The target was an MmcQ/YjbR family DNA-binding protein, with this sequence: MLTFERVKEIVLAYPDTEETTSWDARSFKVNGKVILFWNPTHDAPVFKVSFEERDFLLEVDPDTFFTTDHHRPWPLILARPARVDMDWVKANIDQVWRAQVKKRTLKAWDGASLQA

The starting design was a 93-residue minibinder: GFEEVAKKIGEAVLKLLKENNGNVDEDEVEDKIVEVVEENPEFEILSLKVSLERDEDGKVLKASIEILLLSKGMGAYNLEVSSDGKIIIERVR

Predicted structure:
């Protein structure tokens, strides 16, 4: 079962990330941009995805992924913590961080990871 | 509101381009946008994409900005900021 603390461990292992509060939701940011939220009403993570990927996930895995009227207009998807695959979670966080971090930080990160 | 923040973003990016004679990169443009949004703390950035069109000398001619802003709702904007001082702001969502 995915927990907020597990998501926090994964996100904060990336450079330049921070835990913050977005209104009444806990969230994480990099370079001033949101990575994900923890929705308090559903007690579930809200991930950033393309509209195409969201529509695909809702079609093929509706037991895991869902949306709400509030989130539907935006490129966001919720996932049930008891069902979501950890590899999917890690991949999503990685790609969002990589898309949002400063290019010089990303270059340094990839260089250090390859040489380690 | 959303329109006021979008206008502040366009003006701040234009000022950045002029002050640096177009010698900026995407990170510097993004830093300026984040600074503007942080000065308006009821807003947050869900996503931001900056594309820079350059001349043959590498100076920025136009910055194209796609931004999703969050507040008590969401606003999505495309901005085009030209080095000649033209700012175009379009709300997409």
């Amino acid at each position: 079962m995915l927990t907020f603390e597990r998501v926090k461990e994964i996100v904060l292992a990336y450079p330049d990330t921070e835990e913050t509060t977005s209104w009444d939701a806990r969230s994480f940011k990099v370079n001033g941009k949101v990575i994900l939220f923890w929705n308090p009403t559903h007690d579930a993570p809200v991930f950033k995805v393309s509209f195409e990927e969201r529509d695909f996930l809702l079609e093929v895995d509706p037991d895991t992924f869902f949306t709400t009227d509030h989130h539907r207009p935006w490129p966001l998807i919720l996932a049930r913590p008891a069902r979501v695959d950890m590899d999917w979670v890690k991949a999503n966080i990685d790609q969002v961080w990589r898309a949002q971090v400063k290019k010089r930080t990303l270059k340094a990160w990839d260089g250090a990871s390859l040489q380690a | 509101g959303f329109e006021e923040v979008a206008k502040k973003i366009g003006e701040a990016v234009l000022k950045l381009l002029k002050e640096n004679n177009g010698n900026v990169d995407e990170d510097e443009v993004e830093d300026k946008i984040v600074e503007v949004v942080e000065e308006n703390p009821e807003f947050e950035i869900l996503s931001l994409k900056v594309s820079l069109e350059r001349d043959e000398d590498g100076k920025v001619l136009k910055a194209s900005i796609e931004i999703l802003l969050l507040s008590k709702g969401m606003g999505a904007y495309n901005l085009e900021v030209s080095s000649d001082g033209k700012i175009i702001i379009e709300r997409v969502r």

The site on the target had a positively charged part, formed by Lys33, Lys102, Lys103 and Arg104, and a hydrophobic part, formed by Val34, Phe37 and Leu76 on strands together with Trp23, Trp74 and Pro75 in loops. The binder met the charged part with its second helix, ran its first strand along target Lys33 and Val34, and covered the tryptophan loops with its other strands.

All structures and changes in binding described here came from computational prediction, and none was observed in an experiment. Each trial was built on and compared with the best design so far, called the template. Mutations always refer to the binder.

## Trial 1: Met74Ile

Met74, on the binder's third strand, rested against target Trp74 and was replaced with isoleucine. The variant ranked lower, so methionine stayed.

Ile74 still lay against Trp74, which means the drop could not be traced to a lost partner. Possibly the flexible, unbranched methionine followed the face of the indole ring better than a side chain that branches next to the backbone.

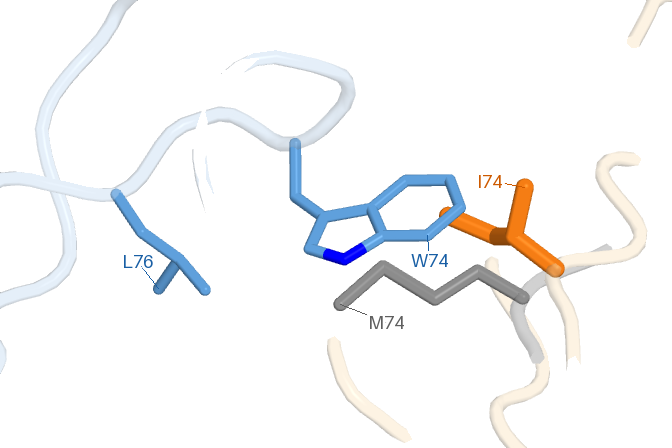
Binder Met74Ile beside target Trp74 and Leu76, with the old side chain in gray, the new one in orange and the target's residues in blue. Only one of the repeated predictions is pictured each time, with dashes for its possible hydrogen bonds; a bond that most other predictions lack is treated as absent in the text.

## Trial 2: Leu48Arg

Arginine was put in place of Leu48, a first-strand residue that leaned on target Lys33. This ranked far lower than the template and was dropped.

The complex could no longer be modelled with confidence, so there were no new contacts to interpret. Lysine has a hydrocarbon stem that a leucine can pack against, but its tip is positive, and bringing another positive charge near it was probably unfavorable.

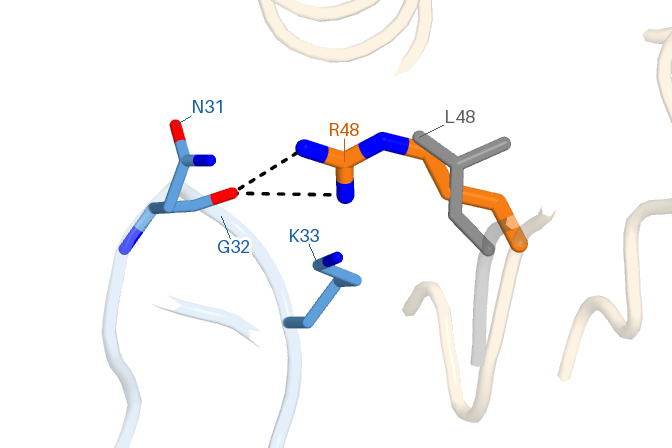
Binder Leu48Arg with target Asn31, Gly32 and Lys33.

## Trial 3: Leu48Met

The same Leu48, in contact with target Lys33, was changed to methionine. The ranking hardly moved, and the template kept its leucine.

Met48 took over the contact with Lys33. Leucine and methionine are both uncharged, hydrophobic and similar in volume, so it seemed that either could cover the lysine's stem and that leucine's exact shape was not essential.

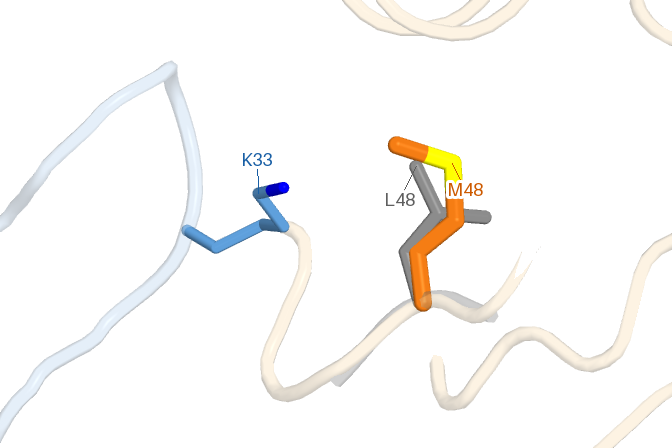
Binder Leu48Met next to target Lys33.

## Trial 4: Leu46Arg

Leu46, also on the first strand, sat among target Val34, Phe37, Lys48 and Leu76, and its backbone formed a hydrogen bond with that lysine. With arginine in its place, the design ranked far lower and was set aside.

No reliable bound arrangement emerged. The likely difficulty was that a charged group must shed water to enter such a hydrophobic patch, and target Lys48 offered a like charge where arginine would have needed an opposite one.

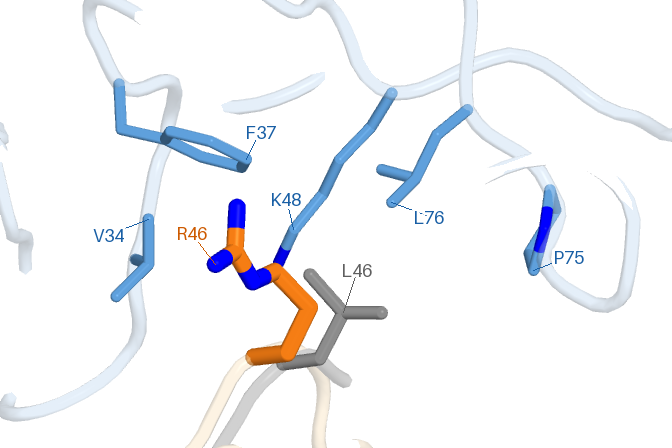
Binder Leu46Arg with target Val34, Phe37, Lys48, Pro75 and Leu76.

## Trial 5: Leu46Glu

This trial placed a negative charge at the same position, swapping glutamate for the leucine that contacted target Val34, Phe37, Lys48 and Leu76. It too ranked far lower, leaving the template unchanged.

The binder's placement was again too uncertain to read. Glutamate could in principle pair with target Lys48, but any such attraction apparently fell short of replacing leucine's packing. With both signs of charge disfavored, the position appeared to need a hydrophobic side chain.

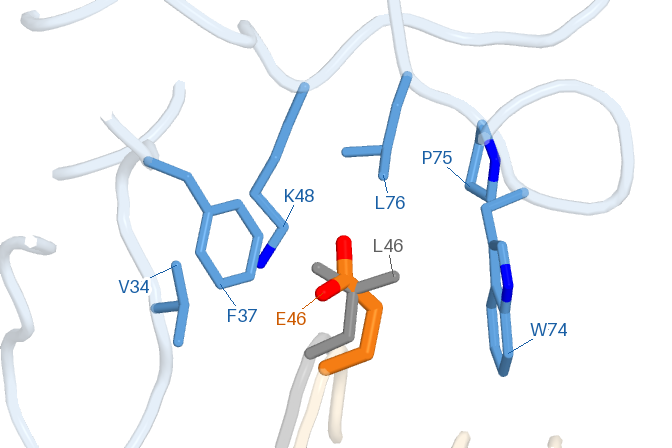
Binder Leu46Glu with target Val34, Phe37, Lys48, Trp74, Pro75 and Leu76.

## Trial 6: Leu68Ala, Leu70Tyr and Arg93Met

On the second strand, Leu68 (against target Trp74 and Pro75) became alanine, and Leu70 (against target Trp23 and Phe37) became tyrosine. On the fourth strand, Arg93 (against target Phe51 and Trp74) became methionine. Together they ranked lower, and none was kept.

Ala68 only grazed Trp74, Tyr70 retained Phe37 alone, and Met93 retained Trp74 alone. Binder Leu46 picked up a contact with Trp74. Thinner coverage of the target's rings was a plausible cause, although the loss could not be assigned to any one mutation.

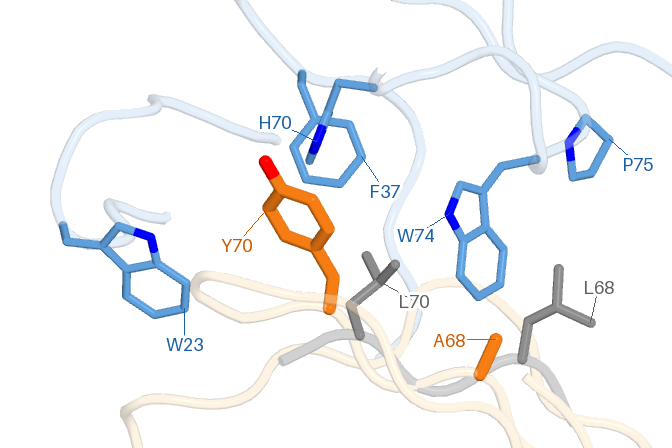
Binder Leu70Tyr and Leu68Ala with target Trp23, Phe37, His70, Trp74 and Pro75.

## Trial 7: Asp31Tyr, Leu48Gln and Ser71Phe

Tyrosine replaced Asp31, which formed a salt bridge from the second helix to target Lys102. Glutamine replaced Leu48 beside target Lys33, and phenylalanine replaced Ser71, a loop residue that just brushed target Trp23. The combination ranked lower and was not carried forward.

Tyr31 lay against Lys102 without the charge pairing, Gln48 still touched Lys33, and Phe71 found no lasting partner. Elsewhere, binder Met74 reached target Leu76 and binder Arg93 reached target Pro73, while binder Glu44 lost its salt bridge to target Lys29. The lost charge pairs may have outweighed the added packing, but the mutations' separate effects were unresolved.

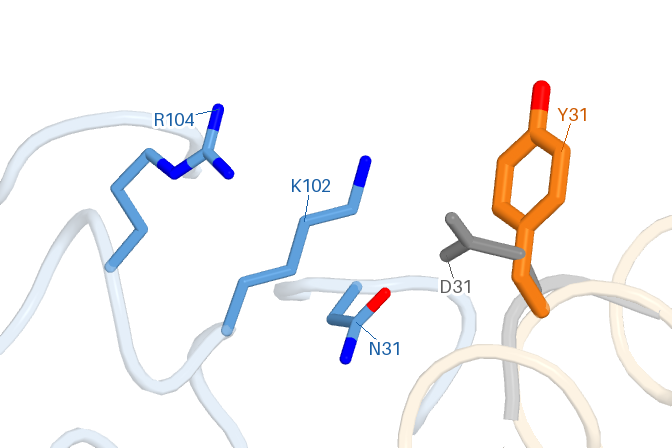
Binder Asp31Tyr with target Asn31, Lys102 and Arg104.

## Trial 8: Glu30Gln

Glu30, on the second helix, made a hydrogen bond to target Asn31 and a salt bridge to target Lys33. Its neutral counterpart, glutamine, ranked about level with the template, so glutamate remained.

Gln30 formed a hydrogen bond with Lys33 and none with Asn31. At this side-chain length, a neutral polar contact seemed to serve about as well as the charged one, perhaps because salt bridges near water often bring only a small net gain.

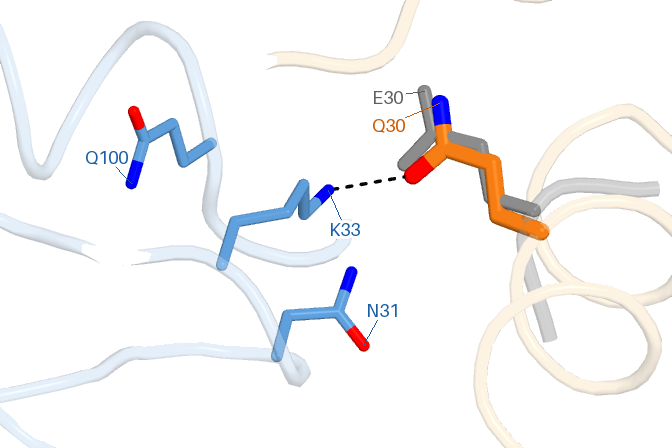
Binder Glu30Gln with target Asn31, Lys33 and Gln100.

## Trial 9: Ile45Tyr

Ile45, on the first strand, was mutated to tyrosine. The isoleucine's side chain had pressed against target Lys33 while its backbone hydrogen-bonded to the backbone of target Val34. The variant ranked far lower and was discarded.

The prediction gave no trustworthy complex. Backbone pairing holds two strands close together, and isoleucine is both compact and well suited to a strand. A long aromatic side chain may not have fitted without disturbing that pairing.

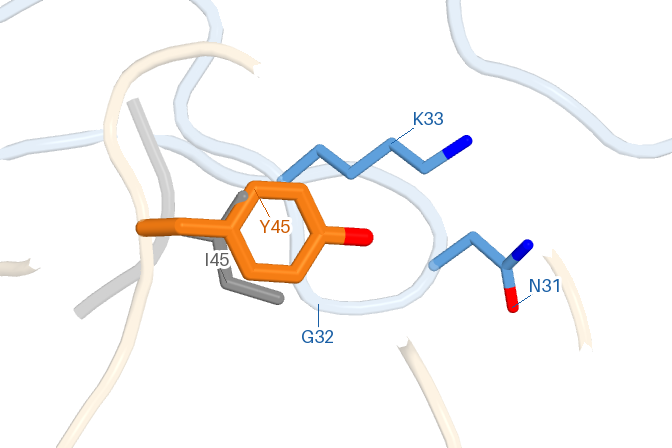
Binder Ile45Tyr with target Asn31, Gly32 and Lys33.

## Trial 10: Leu46Asp

Aspartate was substituted for Leu46, the residue nestled among target Val34, Phe37, Lys48 and Leu76. The design ranked lower, and leucine was retained.

Asp46 preserved the backbone hydrogen bond to Lys48 but lost all of the side-chain packing, which supported the need for a hydrophobic residue here. The penalty was milder than with arginine or glutamate, possibly because the shorter side chain carried its charge less deeply into the patch.

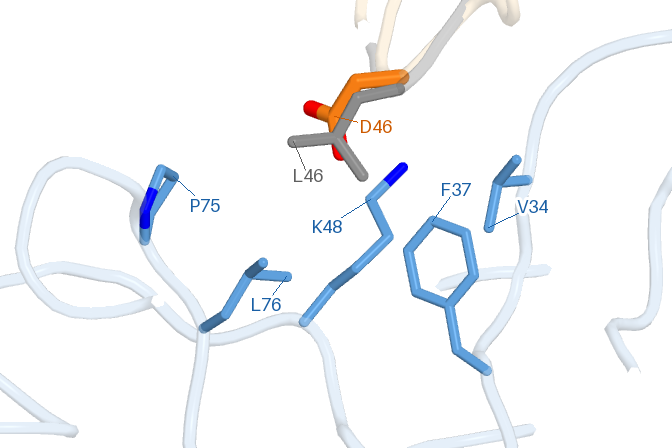
Binder Leu46Asp with target Val34, Phe37, Lys48, Pro75 and Leu76.

## Trial 11: Glu26Gln

Glu26, on the second helix, had no consistent contact with the target and was changed to glutamine. The rank was essentially unchanged, as was the template.

Gln26 made only glancing contact with target Lys103. The position probably lay too far toward the rim for its charge to matter much, even with the target's basic residues nearby.

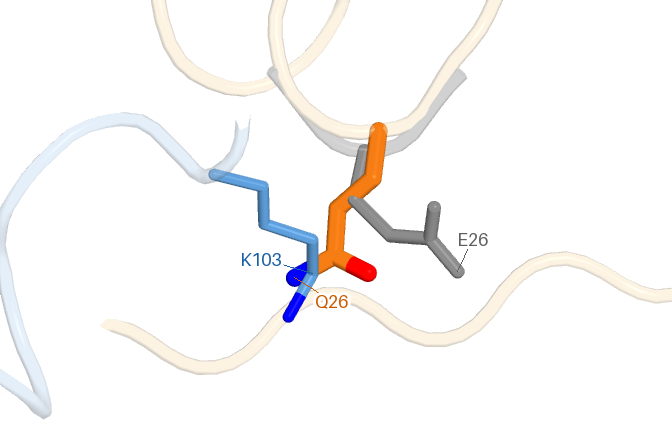
Binder Glu26Gln near target Lys103.

## Trial 12: Leu68Ile

Leu68, the second-strand residue lying on target Trp74 and Pro75, was exchanged for its isomer isoleucine. This variant ranked higher and became the template.

Ile68 touched the same residues, and binder Arg93 gained a contact with target Pro73. Side chains that branch at the beta carbon tend to favor strands, so isoleucine may have steadied the sheet or fitted the target loop more closely while preserving the hydrophobic bulk.

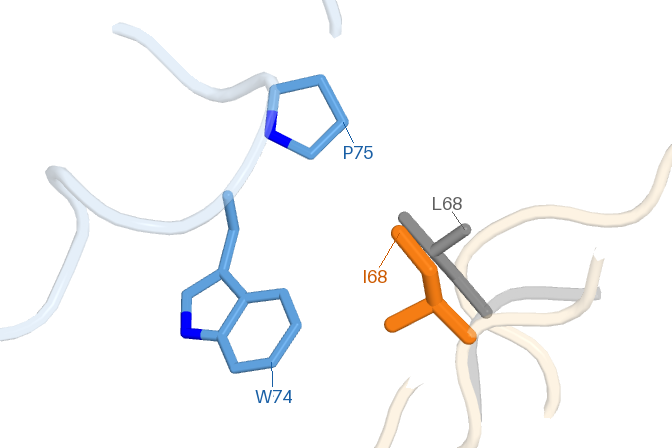
Binder Leu68Ile with target Trp74 and Pro75.

## Trial 13: Glu30Tyr

In the template now carrying Ile68, Glu30 formed a salt bridge with target Lys33. A tyrosine there ranked lower and was not adopted.

Tyr30 both lay against Lys33 and hydrogen-bonded to it, but binder Leu46 lost its contact with target Val34. Since neutral glutamine had been tolerated, bulk was a likelier cause than the missing charge. The ring may have nudged the binder's first strand out of its best position.

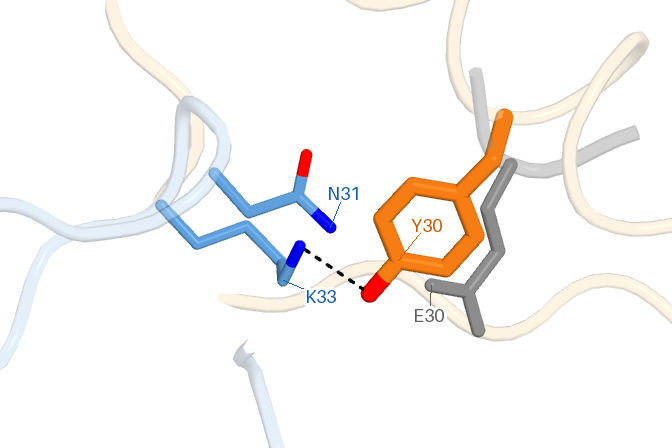
Binder Glu30Tyr with target Asn31 and Lys33.

## Trial 14: Glu44Ile

Isoleucine replaced Glu44, a first-strand residue that lay against target Ser22 and Lys29, with a hydrogen bond to the serine and a salt bridge to the lysine. The result ranked lower, so Glu44 stayed.

Ile44 touched target Ser22 and Val34, and binder Leu70 regained a contact with target Trp23, but both polar interactions were gone. The added hydrophobic contact apparently did not compensate for leaving a hydroxyl and a positive charge without their partner.

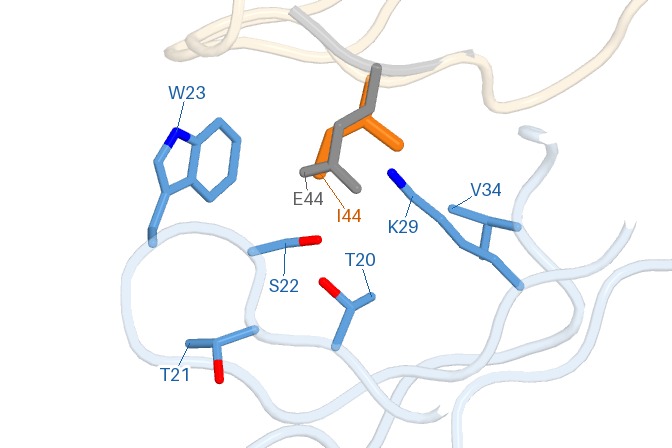
Binder Glu44Ile with target Thr20, Thr21, Ser22, Trp23, Lys29 and Val34.

## Trial 15: Leu48Trp

Leu48, still resting on target Lys33, was enlarged to tryptophan. That ranked far lower, and the template kept leucine.

Trp48 contacted Lys33 and also reached target Gln100, while binder Arg93 came away from target Phe51. The large, rigid ring may have shifted the way the whole binder sat. Taken with the methionine and arginine results, this suggested a position suited to a medium-sized nonpolar residue.

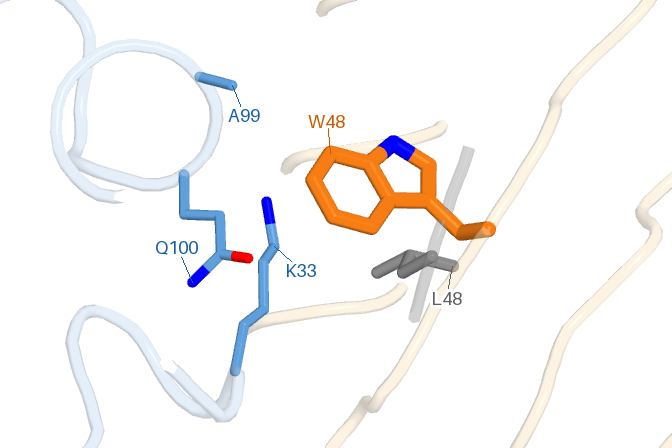
Binder Leu48Trp with target Lys33, Ala99 and Gln100.

## Trial 16: Glu30Asp

Glu30, the salt-bridge partner of target Lys33, was shortened by one methylene group to aspartate. The design ranked higher, and Asp30 joined Ile68 in the template.

Asp30 kept the salt bridge and restored the hydrogen bond to target Asn31. Hydrogen bonds also appeared from binder Asp27 to the backbone of target Arg104, and from the backbones of binder Leu48 and Ser71 to target Gln100 and Trp23, respectively. Binder Arg93 no longer packed against target Pro73. A shorter side chain probably let the surfaces settle closer, which would fit the unchanged rank with glutamine and the lower one with tyrosine.

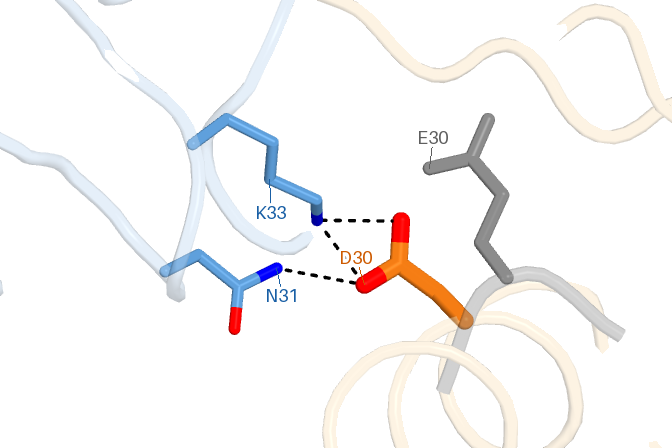
Binder Glu30Asp with target Asn31 and Lys33.

## Trial 17: Ser47Asp

Ser47, on the first strand, hydrogen-bonded to target Lys48 and was mutated to aspartate. The two designs ranked about equally, and serine was kept.

Asp47 lay against Lys48 and formed a salt bridge with it. The stronger attraction may have been offset by the cost of partly removing water from a carboxylate, or by aspartate's poor fit to strand geometry.

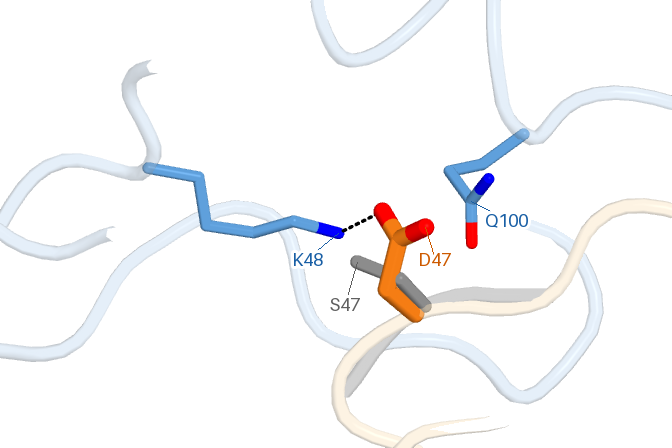
Binder Ser47Asp with target Lys48 and Gln100.

## Trial 18: Glu38Lys, Leu70Met and Gly75Ala

Glu38, a second-helix residue with no persistent target contact, became lysine. Leu70, against target Phe37, became methionine, and Gly75, which skimmed target Trp74 from the third strand, became alanine. The set ranked higher, and all three mutations entered the template.

The contacts did not explain the gain: Lys38 had no regular partner, Met70 lay on Phe37, and Ala75 still only skimmed Trp74. Methionine might have adapted better to the ring, alanine might have stiffened the strand, or lysine might have eased repulsion on an acidic helix. None was tested alone.

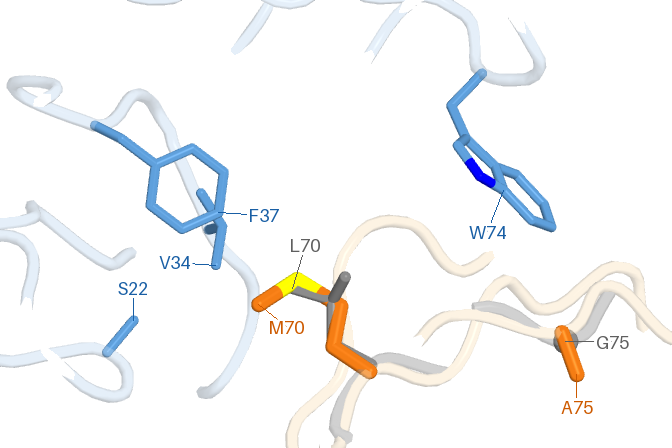
Binder Leu70Met and Gly75Ala with target Ser22, Val34, Phe37 and Trp74.

## Trial 19: Lys72Val

Lys72, in a binder loop, lay against target Trp23 and was replaced with valine. This ranked lower, so lysine remained.

Val72 also touched Trp23, leaving no obvious lost contact. A lysine can stretch along an indole ring and interact with it through its positive charge, whereas valine is short, neutral and often less comfortable in a turn. Any of these differences could have contributed.

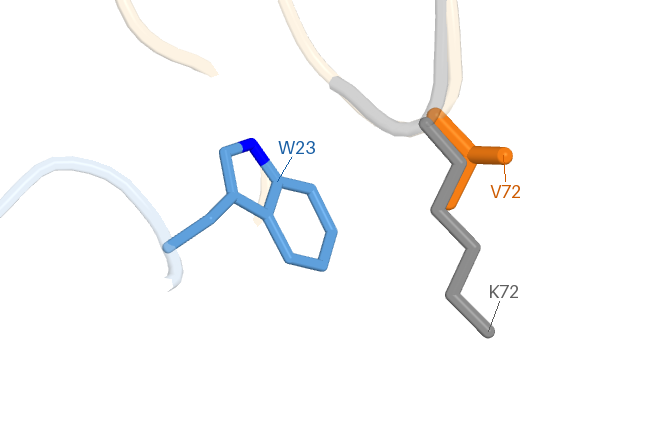
Binder Lys72Val beside target Trp23.

## The final design and what the target favored

The best design carried Glu30Asp, Glu38Lys, Leu68Ile, Leu70Met and Gly75Ala. It ranked far higher than the start, and its interface was predicted with confidence.

Its sequence was: GFEEVAKKIGEAVLKLLKENNGNVDEDEVDDKIVEVVKENPEFEILSLKVSLERDEDGKVLKASIEIILMSKGMAAYNLEVSSDGKIIIERVR

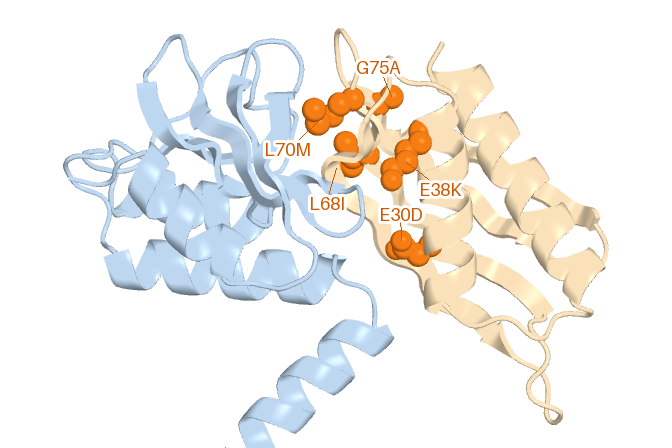
The whole final complex, with the target in pale blue, the binder in pale orange and the side chains that differ from the start as orange spheres.

The predictions were most sensitive to the binder's first strand. They favored a compact Ile45, whose backbone paired with target Val34, a hydrophobic Leu46 among target Val34, Phe37 and Leu76, and leucine or methionine at position 48 against target Lys33. Beside these, they preferred Glu44 to isoleucine as a partner for target Ser22 and Lys29, and accepted serine or aspartate at position 47.

Facing the target's basic patch, the favored design presented acidic residues from its second helix. Binder Asp27, Asp30 and Asp31 paired with target Lys33, Lys102 and Arg104, and the short aspartate ranked best of the residues tried at position 30. Over the target's rings, the predictions favored isoleucine at binder position 68, methionine at 74 and lysine at 72. Binder Met70 and Arg93 completed that surface, although those positions were changed only alongside others.

The changes to avoid, according to the predictions, were a charge at binder position 46, arginine at 48, and large aromatic side chains at 30, 45 or 48. Extra contacts alone did not reliably raise the rank, and the single mutations that did raise it kept a residue's chemistry while adjusting its length or branching.